Side-chain chemistry of a nanobody interface with a Chloroflexota lipoate–protein ligase

A surface that interleaves acidic and nonpolar side chains poses a chemical problem: covering the nonpolar groups also strips water from the neighbouring carboxylates. The site studied here, on a lipoate–protein ligase from Chloroflexota, was such a surface, largely helical and bordered by strands and loops. All structures and effects on binding described below were computed, not measured.

Target sequence: MKTATLTRKIPGGKLVRLDLTYSDHIESAKITGDFFLHPEDTLEALVAVIQGTALPINPTALTAKLEQVLADNNAQLIGASPADLVAILQEALT

Starting nanobody: QVQLVESGGGLVQAEGSLRLSCLVSGDIPEGYILGWYRQAPGKQREFVARIFSTDRTEYADSVRGRFTISKDNSKKTLYLQMGSLQPEDTAVYYCRLVDYKIYWGQGTQVTVSS

Here is the predicted structure of the unmutated complex.
């Protein structure tokens, strides 16, 4: 079981922090930062989709899943994009 | 489309036990969170316990050591074993599933008498 913490300022956006535990899968994920997300509990759905993802991640597929979360919840995410989150996730896992 | 149906609520004496069940119908993706929330009269809905698709569990401090969350994947059922029940545990208990969307059950009443 490994851990990773990574904080990044999104160019043109906001600060995002990821806190991860992982093995051959992502076991736990916490996403924090000063981005805007509404409805707020959409964050749990993003986390649910990320957790259980097998490593190595497929960044295109995972990005599409997070975009689907936003669509399914009629969510507004400002200051970070699903692609930004996945890029930070990939960096944290290397 | 997912539906959640709670059962197992009822009237119980203080220090008693109850087991709540939540049947999940529909397809569940590989990443999800299942949980129990409760709402007492005149109060906001509060977190009780959750279990992740990885089997990791989390509990509210008020129930830690008294309640046990579990799931049976073959029966698509979430459980809450409630022990050492107190009148303060009286509430409507709601099942919650989070995957791509957030789903709530209709709730089951638990009443703990002194």
């Amino acid at each position: 079981m490994k851990t990773a913490t990574l904080t990044r300022k999104i160019p043109g956006g906001k600060l995002v922090r990821l806190d991860l535990t992982y093995s051959d899968h992502i076991e736990s994920a916490k996403i924090t930062g000063d981005f805007f997300l509404h409805p707020e509990d959409t964050l749990e759905a993003l986390v649910a989709v990320i957790q259980g993802t097998a490593l190595p991640i497929n960044p295109t597929a995972l990005t599409a899943k997070l975009e689907q979360v936003l669509a399914d919840n009629n969510a507004q995410l400002i200051g970070a994009s699903p692609a930004d989150l996945v890029a930070i996730l990939q960096e944290a896992l290397t | 489309q997912v539906q959640l149906v709670e059962s197992g609520g009822g009237l119980v004496q203080a220090e008693g036990s109850l087991r709540l069940s939540c049947l999940v119908s529909g397809d569940i993706p590989e990443g999800y969170i299942l949980g129990w929330y409760r709402q007492a009269p005149g109060k906001q809905r509060e977190f009780v316990a959750r279990i992740f698709s990885t089997d990791r569990t989390e509990y509210a401090d008020s129930v830690r050591g008294r309640f046990t969350i579990s799931k049976d994947n073959s029966k698509k059922t979430l459980y809450l074993q409630m022990g050492s029940l107190q009148p303060e545990d009286t509430a409507v208990y709601y099942c919650r599933l989070v995957d791509y969307k957030i789903y709530w059950g209709q709730g089951t009443q638990v009443t703990v008498s002194s």

Numbering runs sequentially along each chain rather than following an antibody scheme. At the outset, the binder's CDR3 (R96, V98, Y100, K101 and I102) lay across the target's helices, I33 of CDR1 met target A48, and F52 and R56 of CDR2 both reached target Q51. Each candidate was made by editing the incumbent, the best design up to that point, and was compared with it.

(1) Y100→L, in CDR3, was predicted to impair binding severely. The tyrosine had rested against target V49, K65, Q68 and V69, with a backbone hydrogen bond to N73, whereas the leucine variant could not be placed reliably. A smaller, branched side chain probably could not replace the broad aromatic ring.

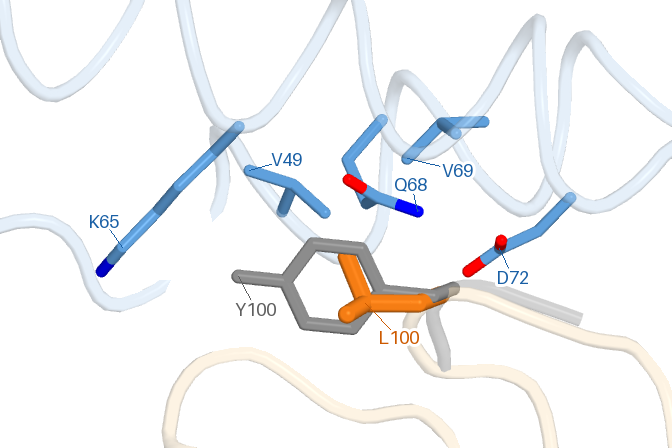
Y100→L beside target V49, K65, Q68, V69 and D72, with the old side chain gray, the new one orange and target residues blue. Only one of the repeated predictions is pictured each time, with dashes for its possible hydrogen bonds; the discussion ignores those that don't recur across predictions.

(2) After K101→R, the modelled interface was plausibly about as stable as before. Arginine preserved this CDR3 position's positive charge and its contact with target D72. It added a hydrogen bond to the D72 backbone, to no evident advantage, and lysine was retained.

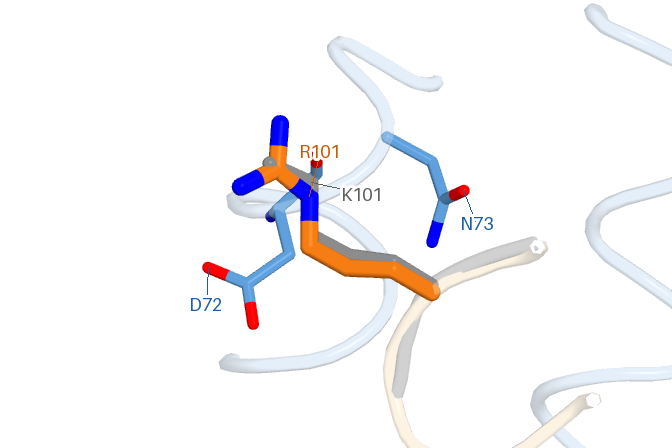
K101→R with target D72 and N73.

(3) The expected effect of F52→S on affinity was beneficial. In CDR2, phenylalanine had pressed against target Q51, which serine only grazed, but binder T54 gained a hydrogen bond to target E27 and binder R56 came to lie against the same residue. Removing the ring may have let the loop settle toward that strand. This candidate became the incumbent.

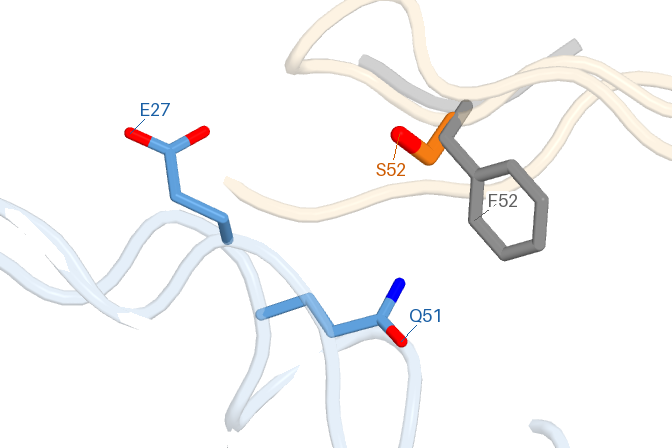
F52→S with target E27 and Q51.

(4) S53→D sharply lowered predicted affinity. The CDR2 serine had only brushed target Q51 and G52, yet aspartate left the complex without a dependable arrangement. A new carboxylate may have been unwelcome near an already acidic surface.

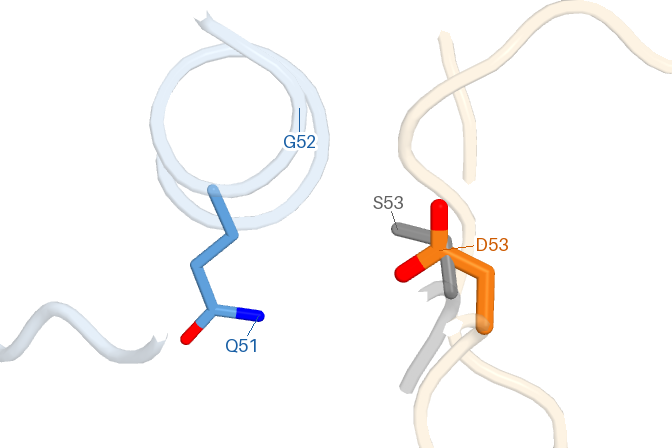
S53→D with target Q51 and G52.

(5) I102→K counted as a heavy loss for predicted binding. The CDR3 isoleucine had leaned on target D41, and no credible complex emerged with lysine. Although a cation beside an acid looks attractive, D41 was already paired with binder R96, and nonpolar cover may have mattered more.

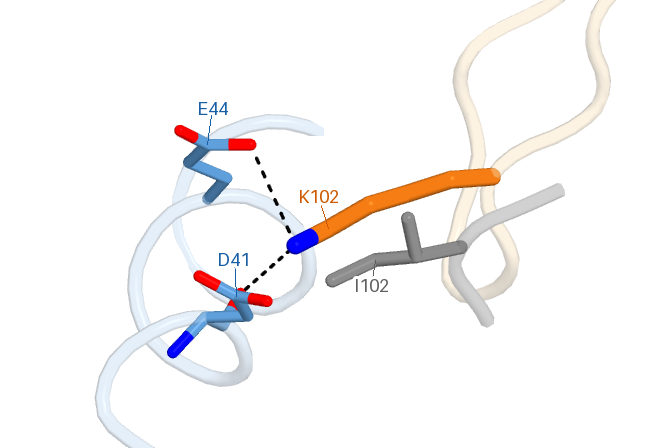
I102→K with target D41 and E44.

(6) Relative to the incumbent, D99→S strengthened the computed association. Both side chains at this CDR3 position merely skimmed target A45, A48 and V49, so the contacts did not explain the gain. Shedding a negative charge beside nonpolar residues on an acidic helix was one possible reason. The edit was carried forward.

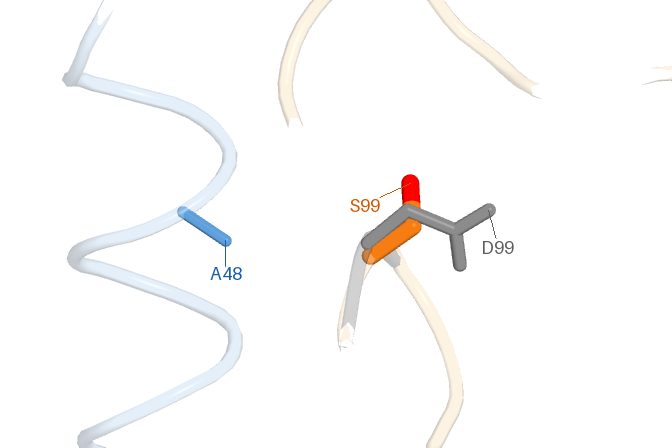
D99→S with target A48.

(7) S99→F was predicted to impair binding greatly. Serine's light contact with target A45, A48 and V49 gave way to no persistent contact at all. Those nonpolar neighbours apparently offered no pocket for a large ring.

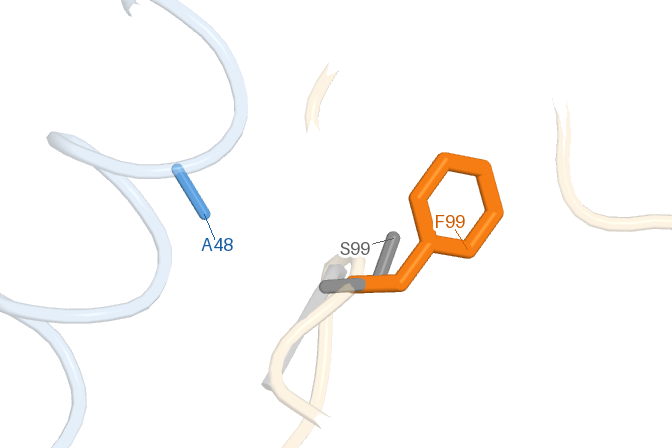
S99→F with target A48.

(8) With I33→T/K101→R, the modelled interface was plausibly more stable. In CDR1, isoleucine's firm contact with target A48 became threonine's faint contact with A48 and Q51, while R101 formed a salt bridge with target D72. Elsewhere, binder R50 gained a salt bridge to target E44, and binder T54 settled against target E27. K101→R alone had been neutral, but in an earlier background, so neither edit could be credited separately. Both entered the incumbent.

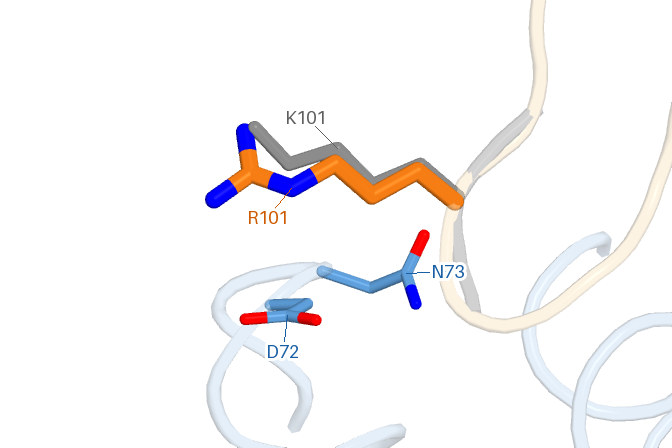
K101→R with target D72 and N73.

(9) The expected effect of V98→K on affinity was strongly detrimental. The CDR3 valine had sat against target E44 and A45, and the lysine variant had no well-defined position on the target. A long, charged chain probably fitted this close contact poorly, despite the nearby acids.

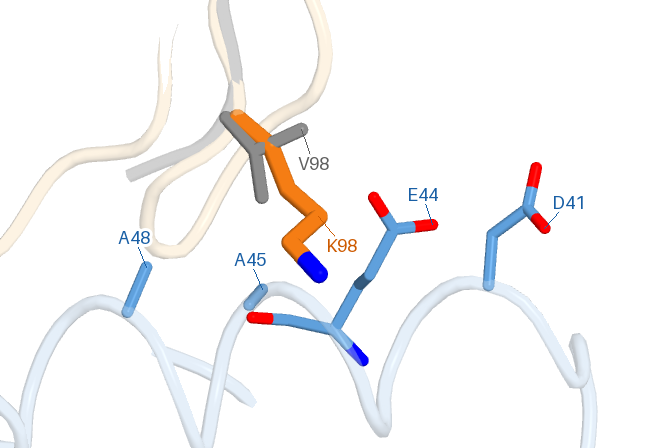
V98→K laid onto the earlier design's pose, with target D41, E44, A45 and A48.

(10) V98→A lowered predicted affinity. Alanine still met target E44 but no longer reached A45, and binder I102 lost its contact with target D41. Valine's two methyl groups seemed to fill space against the helix and perhaps steadied the rest of the loop.

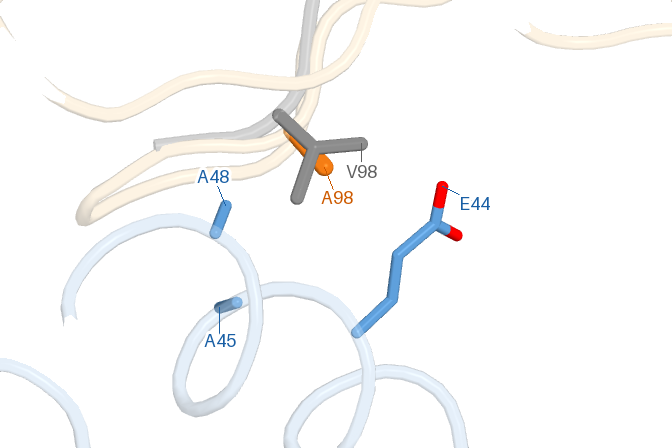
V98→A with target E44, A45 and A48.

(11) Y32→R was judged essentially neutral for predicted binding. The CDR1 tyrosine had been at the fringe of target A48, and arginine made no lasting contact, suggesting that this side chain contributed little. Tyrosine was retained.

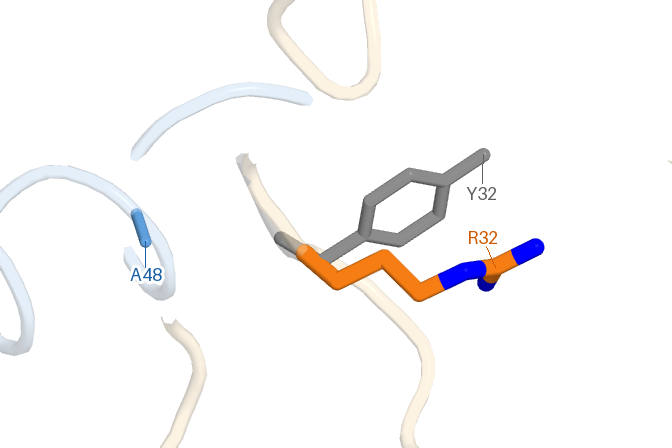
Y32→R with target A48.

(12) Relative to the incumbent, T33→I/V98→I greatly weakened the computed association. Both isoleucines bore on target A48, with I98 also keeping valine's contacts to E44 and A45. Binder T54 gained a hydrogen bond to target E27, but the salt bridge from binder R50 to target E44 disappeared. Extra bulk around A48 may have shifted the binder, although the two edits could not be disentangled.

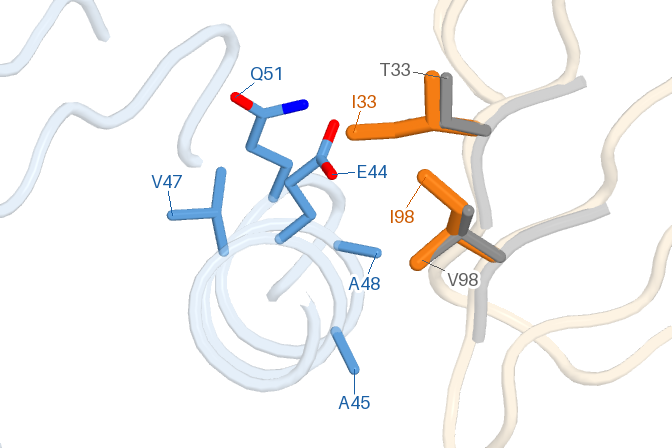
T33→I/V98→I with target E44, A45, V47, A48 and Q51.

(13) G31→W was predicted to impair binding drastically. The CDR1 glycine had lain just within reach of target A48, V49 and Q51, and with tryptophan the placement of the binder became uncertain. The indole may have lacked room, or the loop may have needed glycine's backbone freedom.

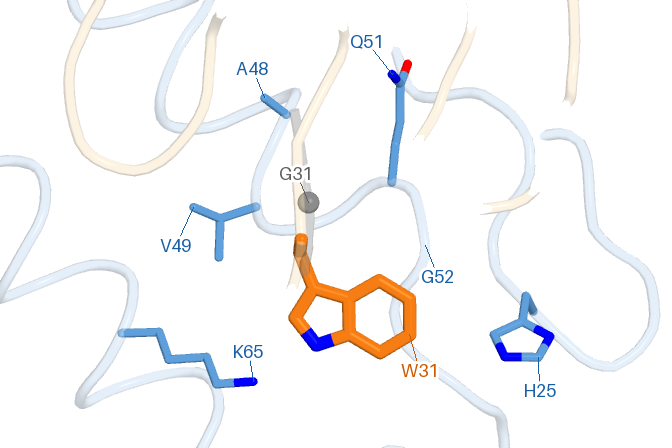
G31→W with target H25, A48, V49, Q51, G52 and K65.

(14) After S52→W/E58→G, both in CDR2, the modelled interface was plausibly far less stable. S52 had made marginal contact with target Q51, and binder E58 no consistent contact; the double variant yielded no trustworthy complex. Bulk at position 52 would fit the earlier preference for serine over phenylalanine as an explanation, but the new glycine could equally have loosened the binder.

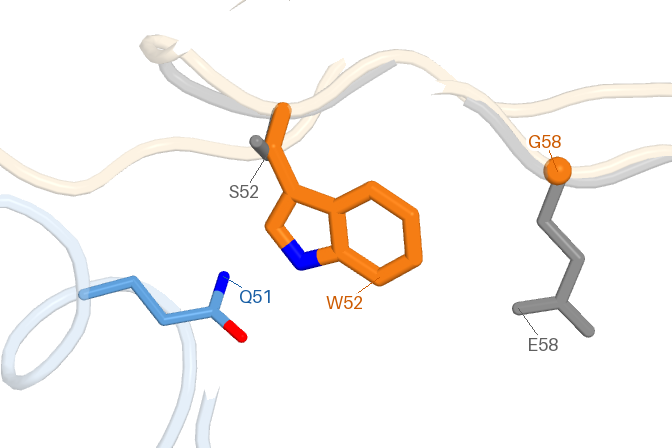
S52→W/E58→G laid onto the earlier design's pose, with target Q51.

(15) The expected effect of S99→G on affinity was markedly detrimental. Glycine still grazed target A45 and V49, and binder V98 now reached target A48. However, binder R50 lost its salt bridge to target E44, and binder T54 lost both its side-by-side contact with target E27 and its hydrogen bond to that residue's backbone. These distant losses suggested that a more flexible CDR3 had altered how the whole binder sat.

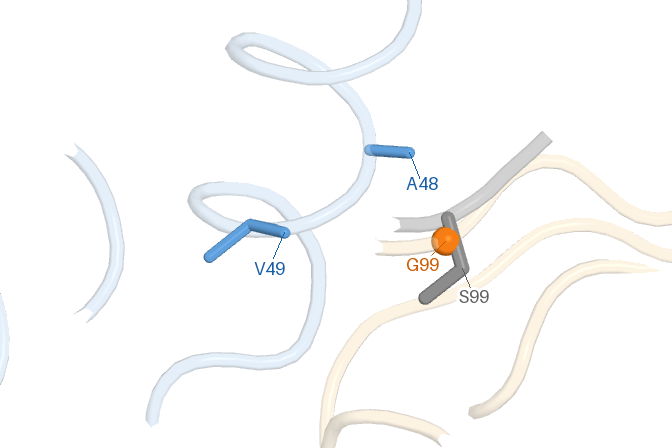
S99→G with target A48 and V49.

(16) T54→Y/V98→S lowered predicted affinity by a wide margin. In CDR2, tyrosine gave up threonine's hold on target E27, including the hydrogen bond to its backbone, and lay against target H25 and G52 instead. S98, like alanine before it, kept target E44 but lost A45. Either change could have been costly.

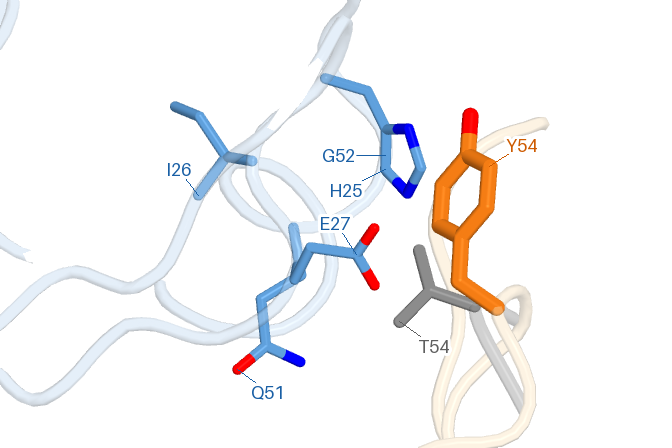
T54→Y with target H25, I26, E27, Q51 and G52.

(17) T54→F/Y100→D amounted to a large loss for predicted binding. Phenylalanine, lacking a hydroxyl, likewise abandoned target E27 and met H25. D100 kept the backbone hydrogen bond to target N73, but forfeited the ring's contacts with V49, K65, Q68 and V69 and brought a like charge close to D72. Both edits removed plausible anchors, and their shares remained unresolved.

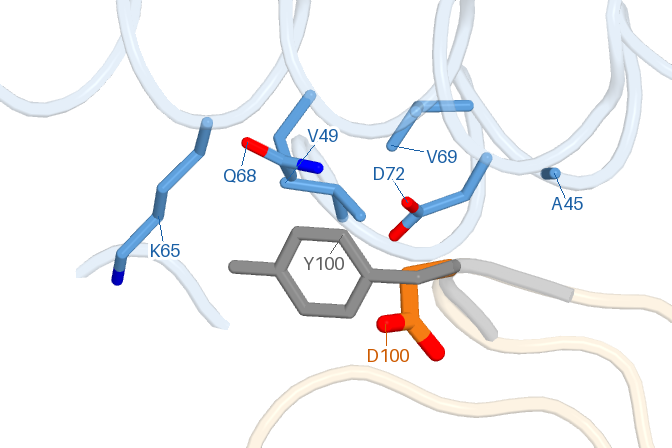
Y100→D with target A45, V49, K65, Q68, V69 and D72.

The best design overall was candidate 8, carrying I33→T/F52→S/D99→S/K101→R. Its interface was modelled with confidence, and its predicted binding was far better than that of the starting nanobody.

Final sequence: QVQLVESGGGLVQAEGSLRLSCLVSGDIPEGYTLGWYRQAPGKQREFVARISSTDRTEYADSVRGRFTISKDNSKKTLYLQMGSLQPEDTAVYYCRLVSYRIYWGQGTQVTVSS

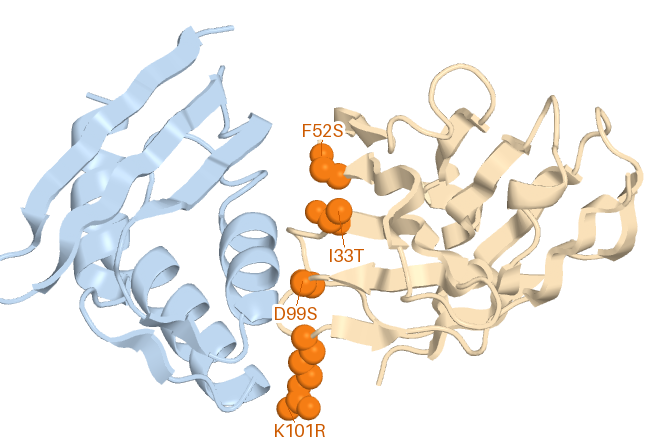
The whole final complex, with the target pale blue, the binder pale orange and side chains that differ from the start as orange spheres.

For this target, the predictions favored a binder with nonpolar CDR3 contacts flanked by cations. The aromatic Y100 covered target V49, K65, Q68 and V69, the mid-sized V98 fitted against target E44 and A45, and I102 shielded target D41. Arginines supplied the salt bridges: R96 to target D41 and E44, R50 to E44, and R101 to D72, although lysine had done about as well at 101 when compared directly. In CDR2, the small, hydroxyl-bearing T54 engaged the backbone of target E27, while R56 lay along E27 and S28.

Around these anchors, the predictions favored small polar side chains: serine at binder positions 52 and 99 and, less certainly, threonine at 33. They disfavored acids at 53 and 99, lysine at 98 or 102, large rings at 31, 52 and 99, glycine at 99, and smaller side chains at 98 or 100. Aromatics at 54 and an acid at 100 were also suspect, though seen only in paired edits. Positive charge appeared to suit this acidic site where it could reach a carboxylate without displacing a nonpolar contact.